Scientist: The target is an IPT/TIG domain-containing protein from Actinomycetes: MPSTGSSAGGDTVLLVGSGLTGATAVAFGLNPATSFSVVSDNLITAVSPAGTGTVTVNATTPAGVSNSLTYTYL

The starting minibinder is: DLHIFSLSYDTLKEMAKMADKAERGEDIEEELRELFKDNPEMEKAILKYIPVDSEDFKTMLRLLKTRYKEVERERERERERERQQ

In silico complex, binder last:
Amino acid sequence: MPSTGSSAGGDTVLLVGSGLTGATAVAFGLNPATSFSVVSDNLITAVSPAGTGTVTVNATTPAGVSNSLTYTYL
Amino acid sequence: DLHIFSLSYDTLKEMAKMADKAERGEDIEEELRELFKDNPEMEKAILKYIPVDSEDFKTMLRLLKTRYKEVERERERERERERQQ
């Protein structure tokens, strides 16, 4: 299911899975998340940046770049 | 594989309220199920990786409570600016 948020940014977003330890970046398309916290190997909390349209979201970890997730700005 | 979930203001607020209950060791599983009844995929994904009685789950709620307080402070600052215009 695609996730959505405000084009102004500032939405709280959860990335849930595995392999997140040591993540250095969370990107919403070309824009970095306003902030993010690695809660555990399984969870990142992030604050969305401003943006438009539908973008991919990826986390960058020591193991590489995650699969692309879909995020749609309203 | 990663999953992505955007939290509405109301969901963020309700999860923030659960932080204190979780710190006290109180059972919040039914409250989570009620909160996410319209988004069972999010509930399943979170609980698959982060048991509700785990320290990581408490850490998640604590961070979400902090985020909720940040959101509330931003809303108050906006109301103050509007009153002064």
């Amino acid at each position: 299911m695609p996730s959505t948020g405000s084009s102004a940014g500032g939405d709280t977003v959860l990335l849930v899975g595995s392999g997140l330890t040591g993540a250095t970046a969370v990107a919403f398309g070309l824009n970095p998340a306003t902030s993010f916290s690695v809660v555990s190997d399984n969870l990142i909390t992030a604050v969305s940046p401003a943006g438009t349209g539908t973008v991919t979201v990826n986390a960058t970890t020591p193991a590489g770049v995650s699969n692309s997730l879909t995020y749609t700005y309203l | 594989d990663l999953h992505i979930f955007s939290l509405s203001y109301d969901t963020l607020k309700e999860m923030a309220k659960m932080a204190d209950k979780a710190e006290r060791g109180e059972d919040i599983e039914e409250e989570l199920r009620e909160l996410f009844k319209d988004n069972p995929e999010m509930e399943k994904a979170i609980l698959k990786y982060i048991p509700v009685d785990s320290e990581d789950f408490k850490t998640m709620l604590r961070l979400l409570k902090t985020r909720y307080k940040e959101v509330e402070r931003e809303r108050e600052r906006e109301r103050e600016r509007e009153r002064q215009q």

Colleague: All structures and binding effects here are computed predictions, not experimental measurements.

Scientist: With the starting binder as the template, what do L2→T and L7→F do?

Colleague: They are predicted to be very damaging. L2, in the binder's first strand, rests against target G17, L20, S66 and L69, whereas threonine keeps only the backbone hydrogen bond to target N67. F7, in the following loop, retains its backbone bond to target T12 but stops packing against it. Lost nonpolar contact probably matters, though either mutation could be responsible.

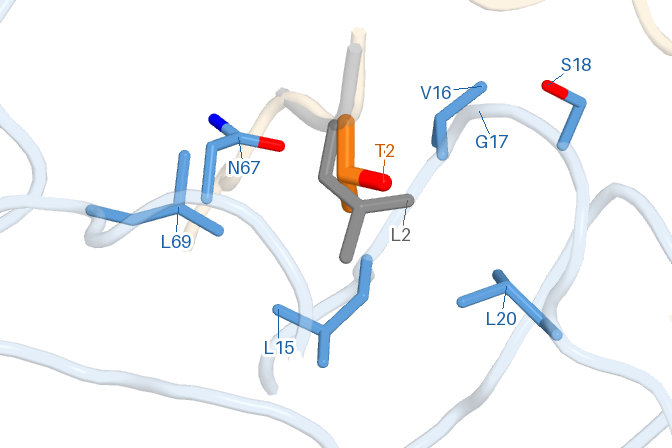
L2→T is shown with the old side chain gray, the new one orange, and target residues including L20, N67 and L69 blue. Only one of the repeated predictions is pictured each time, with dashes for its possible hydrogen bonds; the discussion ignores those that don't recur across predictions.

Scientist: What about L2→D, L12→F, Y49→V and I50→T?

Colleague: That variant comes out far behind, with no reliable predicted placement. In the template, Y49 meets target G17 and N42, and I50 meets target L43. Shrinking both while putting a charge at position 2 may strip away too much hydrophobic surface.

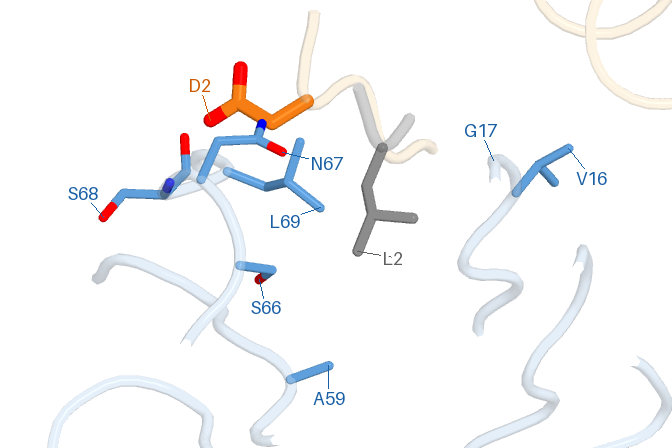
L2→D is overlaid on the template's pose near target G17, N67 and L69.

Scientist: And I4→L with R24→K?

Colleague: They are predicted to be tolerated, with no real gain, so the template stays. Leucine fills much the same hydrophobic patch as isoleucine, on target V13, L15, V57 and L69. Binder position 24, in helix 1, has no lasting target contact either way.

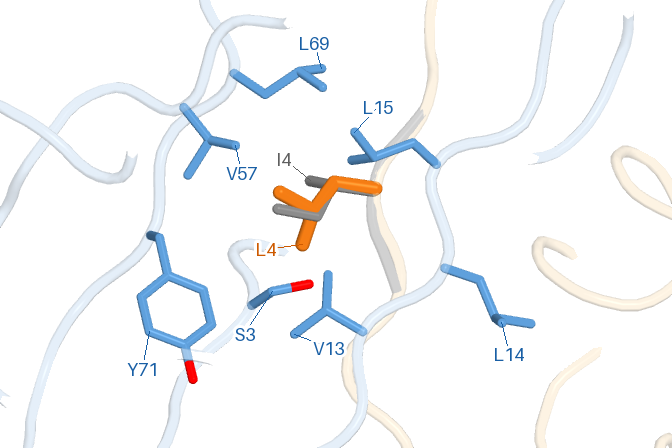
I4→L is shown among target V13, L15, V57, L69 and Y71.

Scientist: How do F5→L and E41→Q fare?

Colleague: The modelled interface deteriorates. Strand residue 5 still pairs with the backbone of target L14 but no longer covers target V16, perhaps because leucine lacks the ring's reach. Binder I4 also loses target Y71, while position 41 in helix 3 gives up only a glancing contact with target M1.

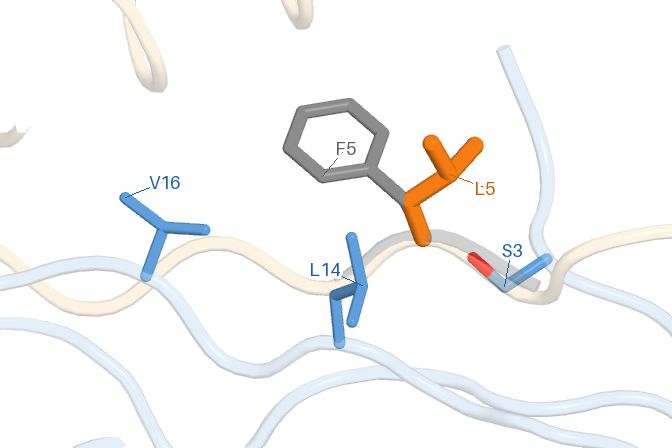
F5→L is shown beside target L14 and V16.

Scientist: What happens with L2→V, I4→L, S6→P and E41→D?

Colleague: Together they are expected to help, and this becomes the template. V2 lies against target L15 and L69, and L4 keeps the hydrophobic patch. P6 trades serine's hydrogen bonds to target S3 and T4 for packing against S3 and Y71, and may stiffen the strand's end. D41 still only grazes target M1, while binder A45 gains target V16. No single mutation can take the credit.

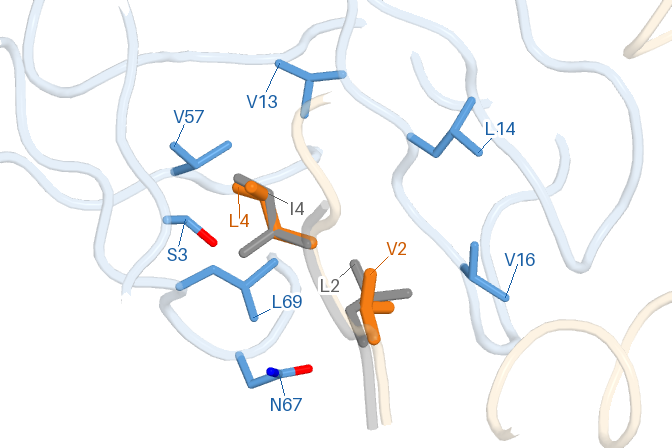
I4→L and L2→V are shown with target V13, V57, N67 and L69.

Scientist: What of P6→A with E23→D?

Colleague: The pair is computed to be unfavorable. Alanine merely brushes target S3 and Y71, where proline sat closely, and binder A45 loses target V16. Since binder position 23 lies off the interface, losing the proline ring is the likelier cause.

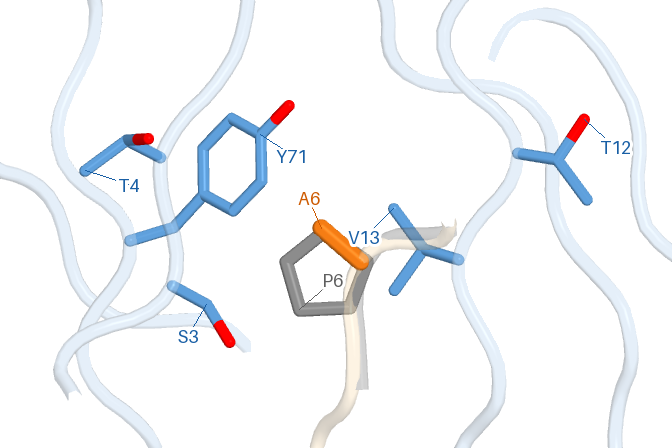
P6→A is shown near target S3, T4 and Y71.

Scientist: Suppose the mutations are F5→M, L7→M, L12→F and D56→N?

Colleague: They are expected to hurt badly, and the binder docks differently. M5 pairs with the backbone of target V16 instead of L14, M7 leaves target T12 for M1 and V16, F12 meets target M1, and N56 loses target S40. The original side chains may help hold the strand in register.

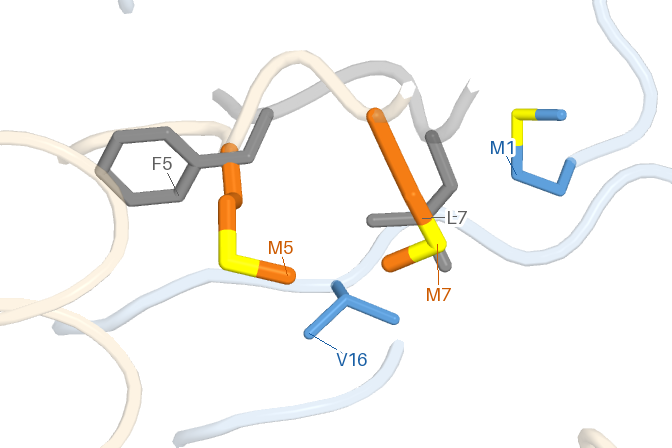
F5→M and L7→M are shown with target M1 and V16, the template overlaid on the variant's pose.

Scientist: And I46→V with I50→Y?

Colleague: This comes out far behind in the prediction. Position 46 in helix 3 skims target V16 before and after. Loop residue Y50 keeps target L43 and hydrogen-bonds to target S40, which binder D56 no longer touches. Tyrosine may be too bulky here, despite its added hydrogen bond.

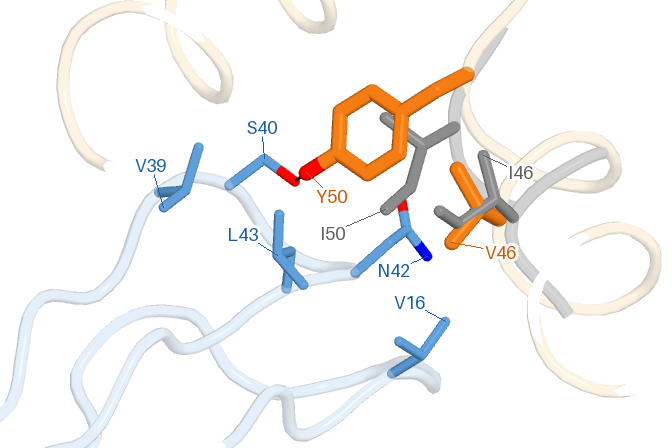
I50→Y and I46→V are shown with target V16, S40 and L43.

Scientist: What do H3→F and F5→Y do?

Colleague: They are predicted to be damaging. Both strand residues keep their backbone bonds, to target V16 and L14 respectively, and Y5 still covers V16. Binder A45 loses that same valine, but otherwise the contacts explain little.

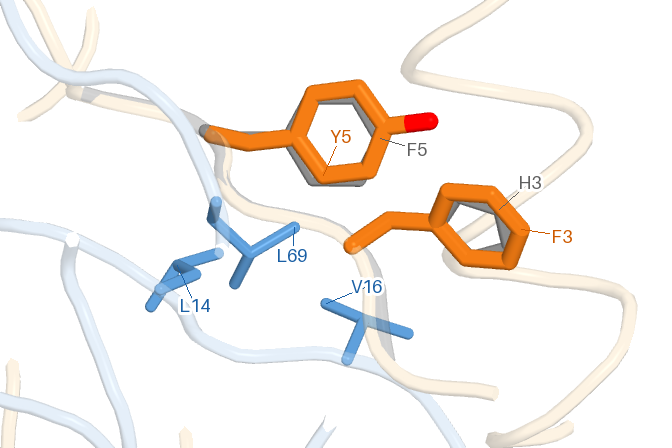
F5→Y and H3→F are shown beside target L14, V16 and L69.

Scientist: How about I28→Y and I50→V?

Colleague: The modelled interface improves, making this the template. Loop position 28 stays clear of the target, and V50 holds target L43 as isoleucine did. Binder I46, Y49 and M60 gain target V16, S18 and L14 respectively, although P6 loses target Y71. The smaller valine may let the neighboring helices settle closer, but its effect is not isolated.

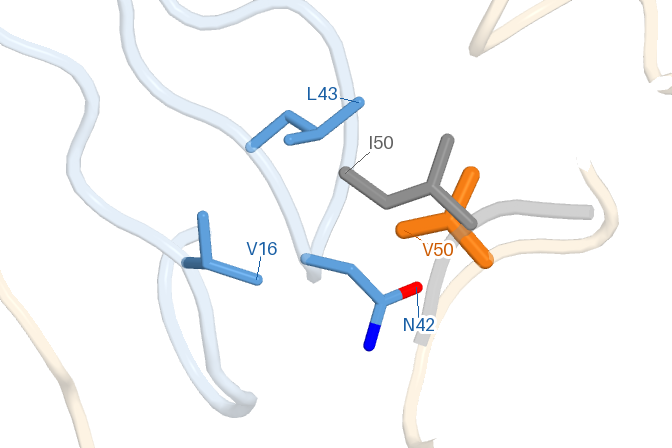
I50→V is shown with target V16, N42 and L43.

Scientist: What follows from I46→L and Q84→N?

Colleague: They are expected to hurt. L46 still touches target V16, but binder Y49 loses target S18 and binder M60 loses target V39. Position 84, at the end of helix 4, makes no stable contact, so leucine's different branching may be nudging the helices.

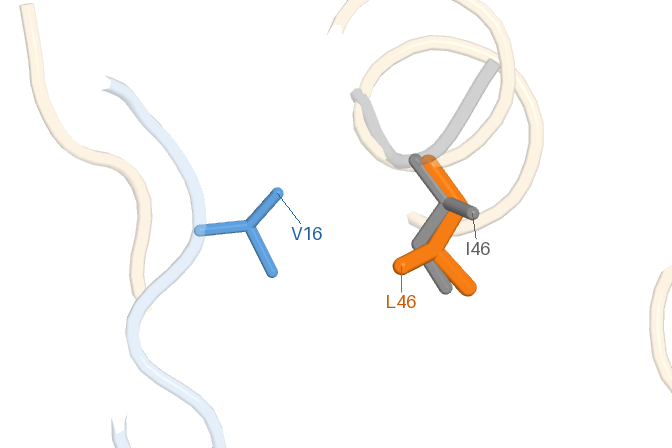
I46→L is shown next to target V16.

Scientist: And L7→N, L12→S, D56→F and T59→R?

Colleague: These are computed to be highly unfavorable, leaving no trustworthy docking. In the template, L7 lies on target L14, L12 grazes target T12, and D56 and T59 meet target S40 and V39. Making the leucines polar while crowding helix 4 could undermine both areas.

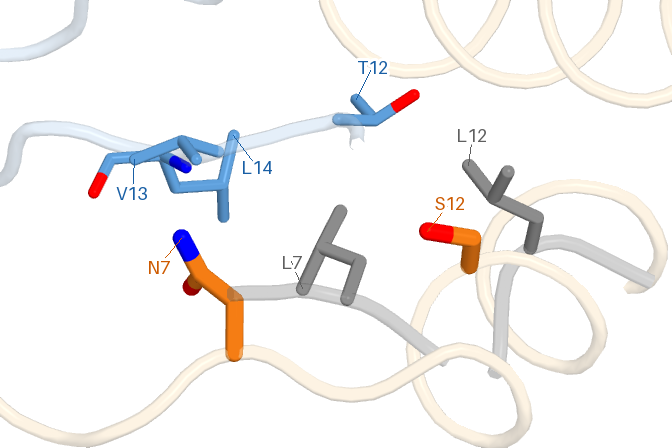
L7→N and L12→S are overlaid on the template's pose near target T12, V13 and L14.

Scientist: What about P6→A, A45→D, L63→F and L64→V?

Colleague: The modelled interface deteriorates sharply and the binder slides. A6 loses its packing on target S3, and D45 leaves target V16, plausibly a poor neighbor for a charge. Position 63, formerly peripheral, now presses on target T12 and L14, while position 64 moves from target L14 and T45 to M1. Binder H3 switches its backbone pairing from target V16 to S18.

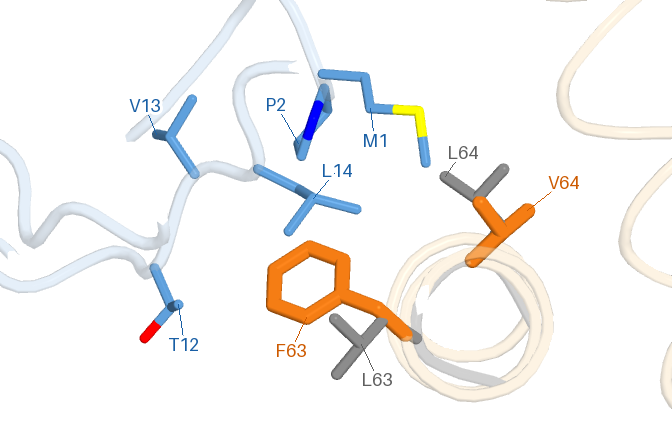
L63→F and L64→V are shown with target M1, T12 and L14, the template overlaid on the variant's pose.

Scientist: How do L4→V, A45→W, D56→Y and L64→Y fare?

Colleague: They come out far behind, without a dependable predicted pose. Valine may underfill the patch that L4 occupies, while large aromatics may not fit where the template meets target V16, S40, L14 and T45.

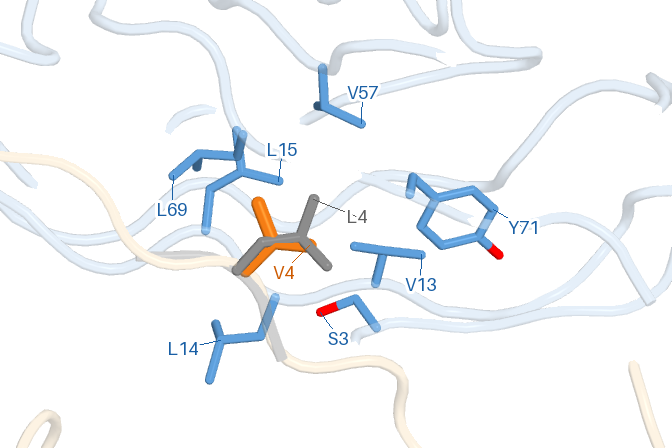
L4→V is shown among target V13, L15, V57, L69 and Y71.

Scientist: And D56→A with Q84→N?

Colleague: That is computed to be unfavorable. D56 rests on target S40, which alanine hardly reaches, and binder I46, Y49 and M60 lose target V16, S18 and V39 respectively. Aspartate may help seat helix 4 at this polar spot. N84 remains out of contact, though its contribution cannot be excluded.

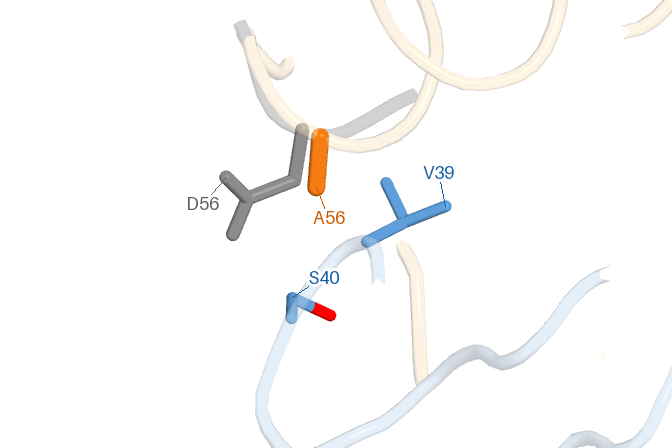
D56→A is shown beside target V39 and S40.

Scientist: What happens with L7→M and R67→S?

Colleague: They are predicted to be severely damaging, and the binder sits differently. R67 in helix 4 hydrogen-bonds to target T12 and the G10 backbone and lies against target V47; serine touches target L14 instead. M7 again abandons the backbone bond to target T12 for contact with M1 and V16. Either mutation could release this end of the interface.

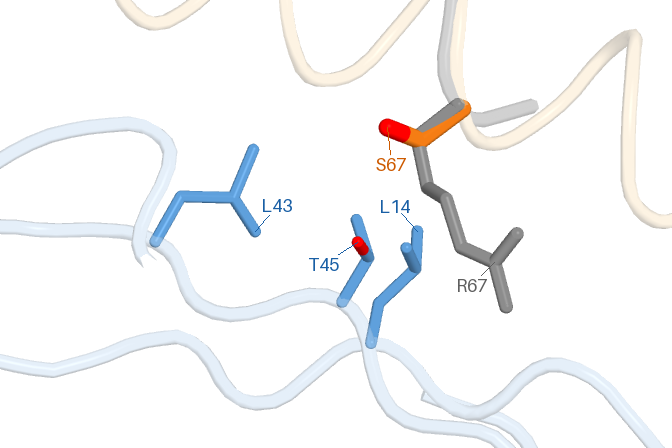
R67→S is shown with target L14, L43 and T45, the template overlaid on the variant's pose.

Scientist: What do V2→A and L64→I do?

Colleague: The variant comes out behind in the prediction. A2 keeps the backbone bond to target N67 but loses target L15, and I64 only skims target L14 and T45, where leucine packed. Reach and shape seem to matter even among nonpolar side chains.

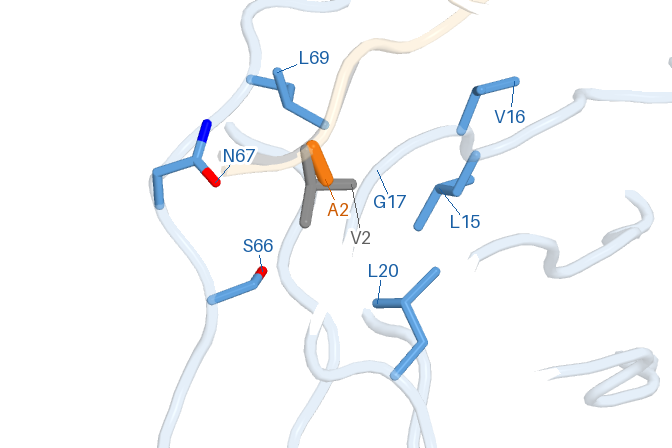
V2→A is shown near target L15, N67 and L69.

Scientist: And E14→R with R24→K?

Colleague: They are predicted to be advantageous and are carried forward. Neither helix 1 position touches the target consistently, before or after, and binder V2 even loses target L15, so the contacts do not explain the gain.

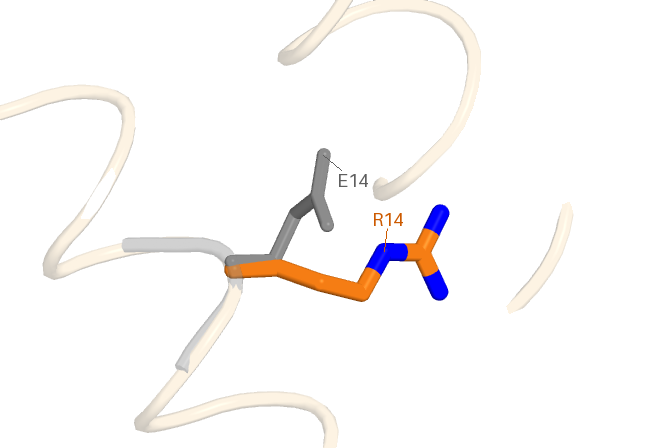
E14→R is shown with no target residue near enough to draw.

Scientist: Which design is best overall?

Colleague: That last variant, predicted to be far ahead of the start. It carries L2→V, I4→L, S6→P, E14→R, R24→K, I28→Y, E41→D and I50→V: DVHLFPLSYDTLKRMAKMADKAEKGEDYEEELRELFKDNPDMEKAILKYVPVDSEDFKTMLRLLKTRYKEVERERERERERERQQ

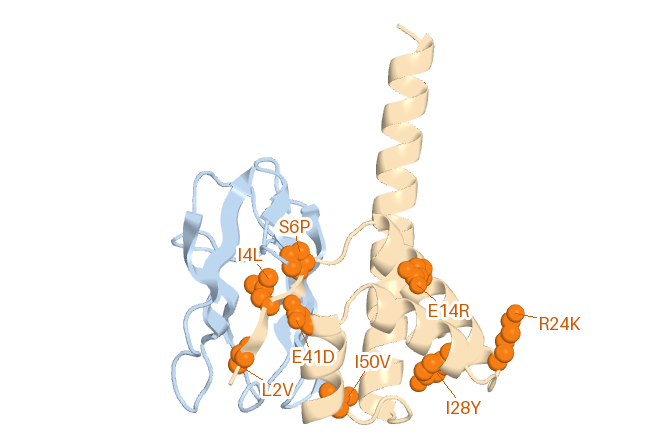
The final complex is shown with the target pale blue, the binder pale orange, and side chains that differ from the start as orange spheres.

Scientist: So what does this target want from a binder?

Colleague: The predictions favor a strand whose backbone, at binder positions 1, 3, 5 and 7, pairs with target S18, V16, L14 and T12. Its preferred side chains are valine at 2, leucine or isoleucine at 4 in the hydrophobic patch, phenylalanine at 5 over target V16, proline at 6 and leucine at 7 on target L14.

Beside that strand, they favor closely fitted helices: a small A45 and a branched I46 at target V16, an aromatic Y49 by target G17 and S18, and a compact V50 on target L43. Along helix 4, D56 meets target S40, T59 and M60 cover target V39, L64 meets target T45, and the long R67 hydrogen-bonds to target G10 and T12.

They disfavor shortening the nonpolar anchors or making them polar, adding bulky aromatics at binder positions 45, 50, 56, 63 or 64, and shifting the strand's register. Because the mutations come in groups, each preference at a single position remains an inference.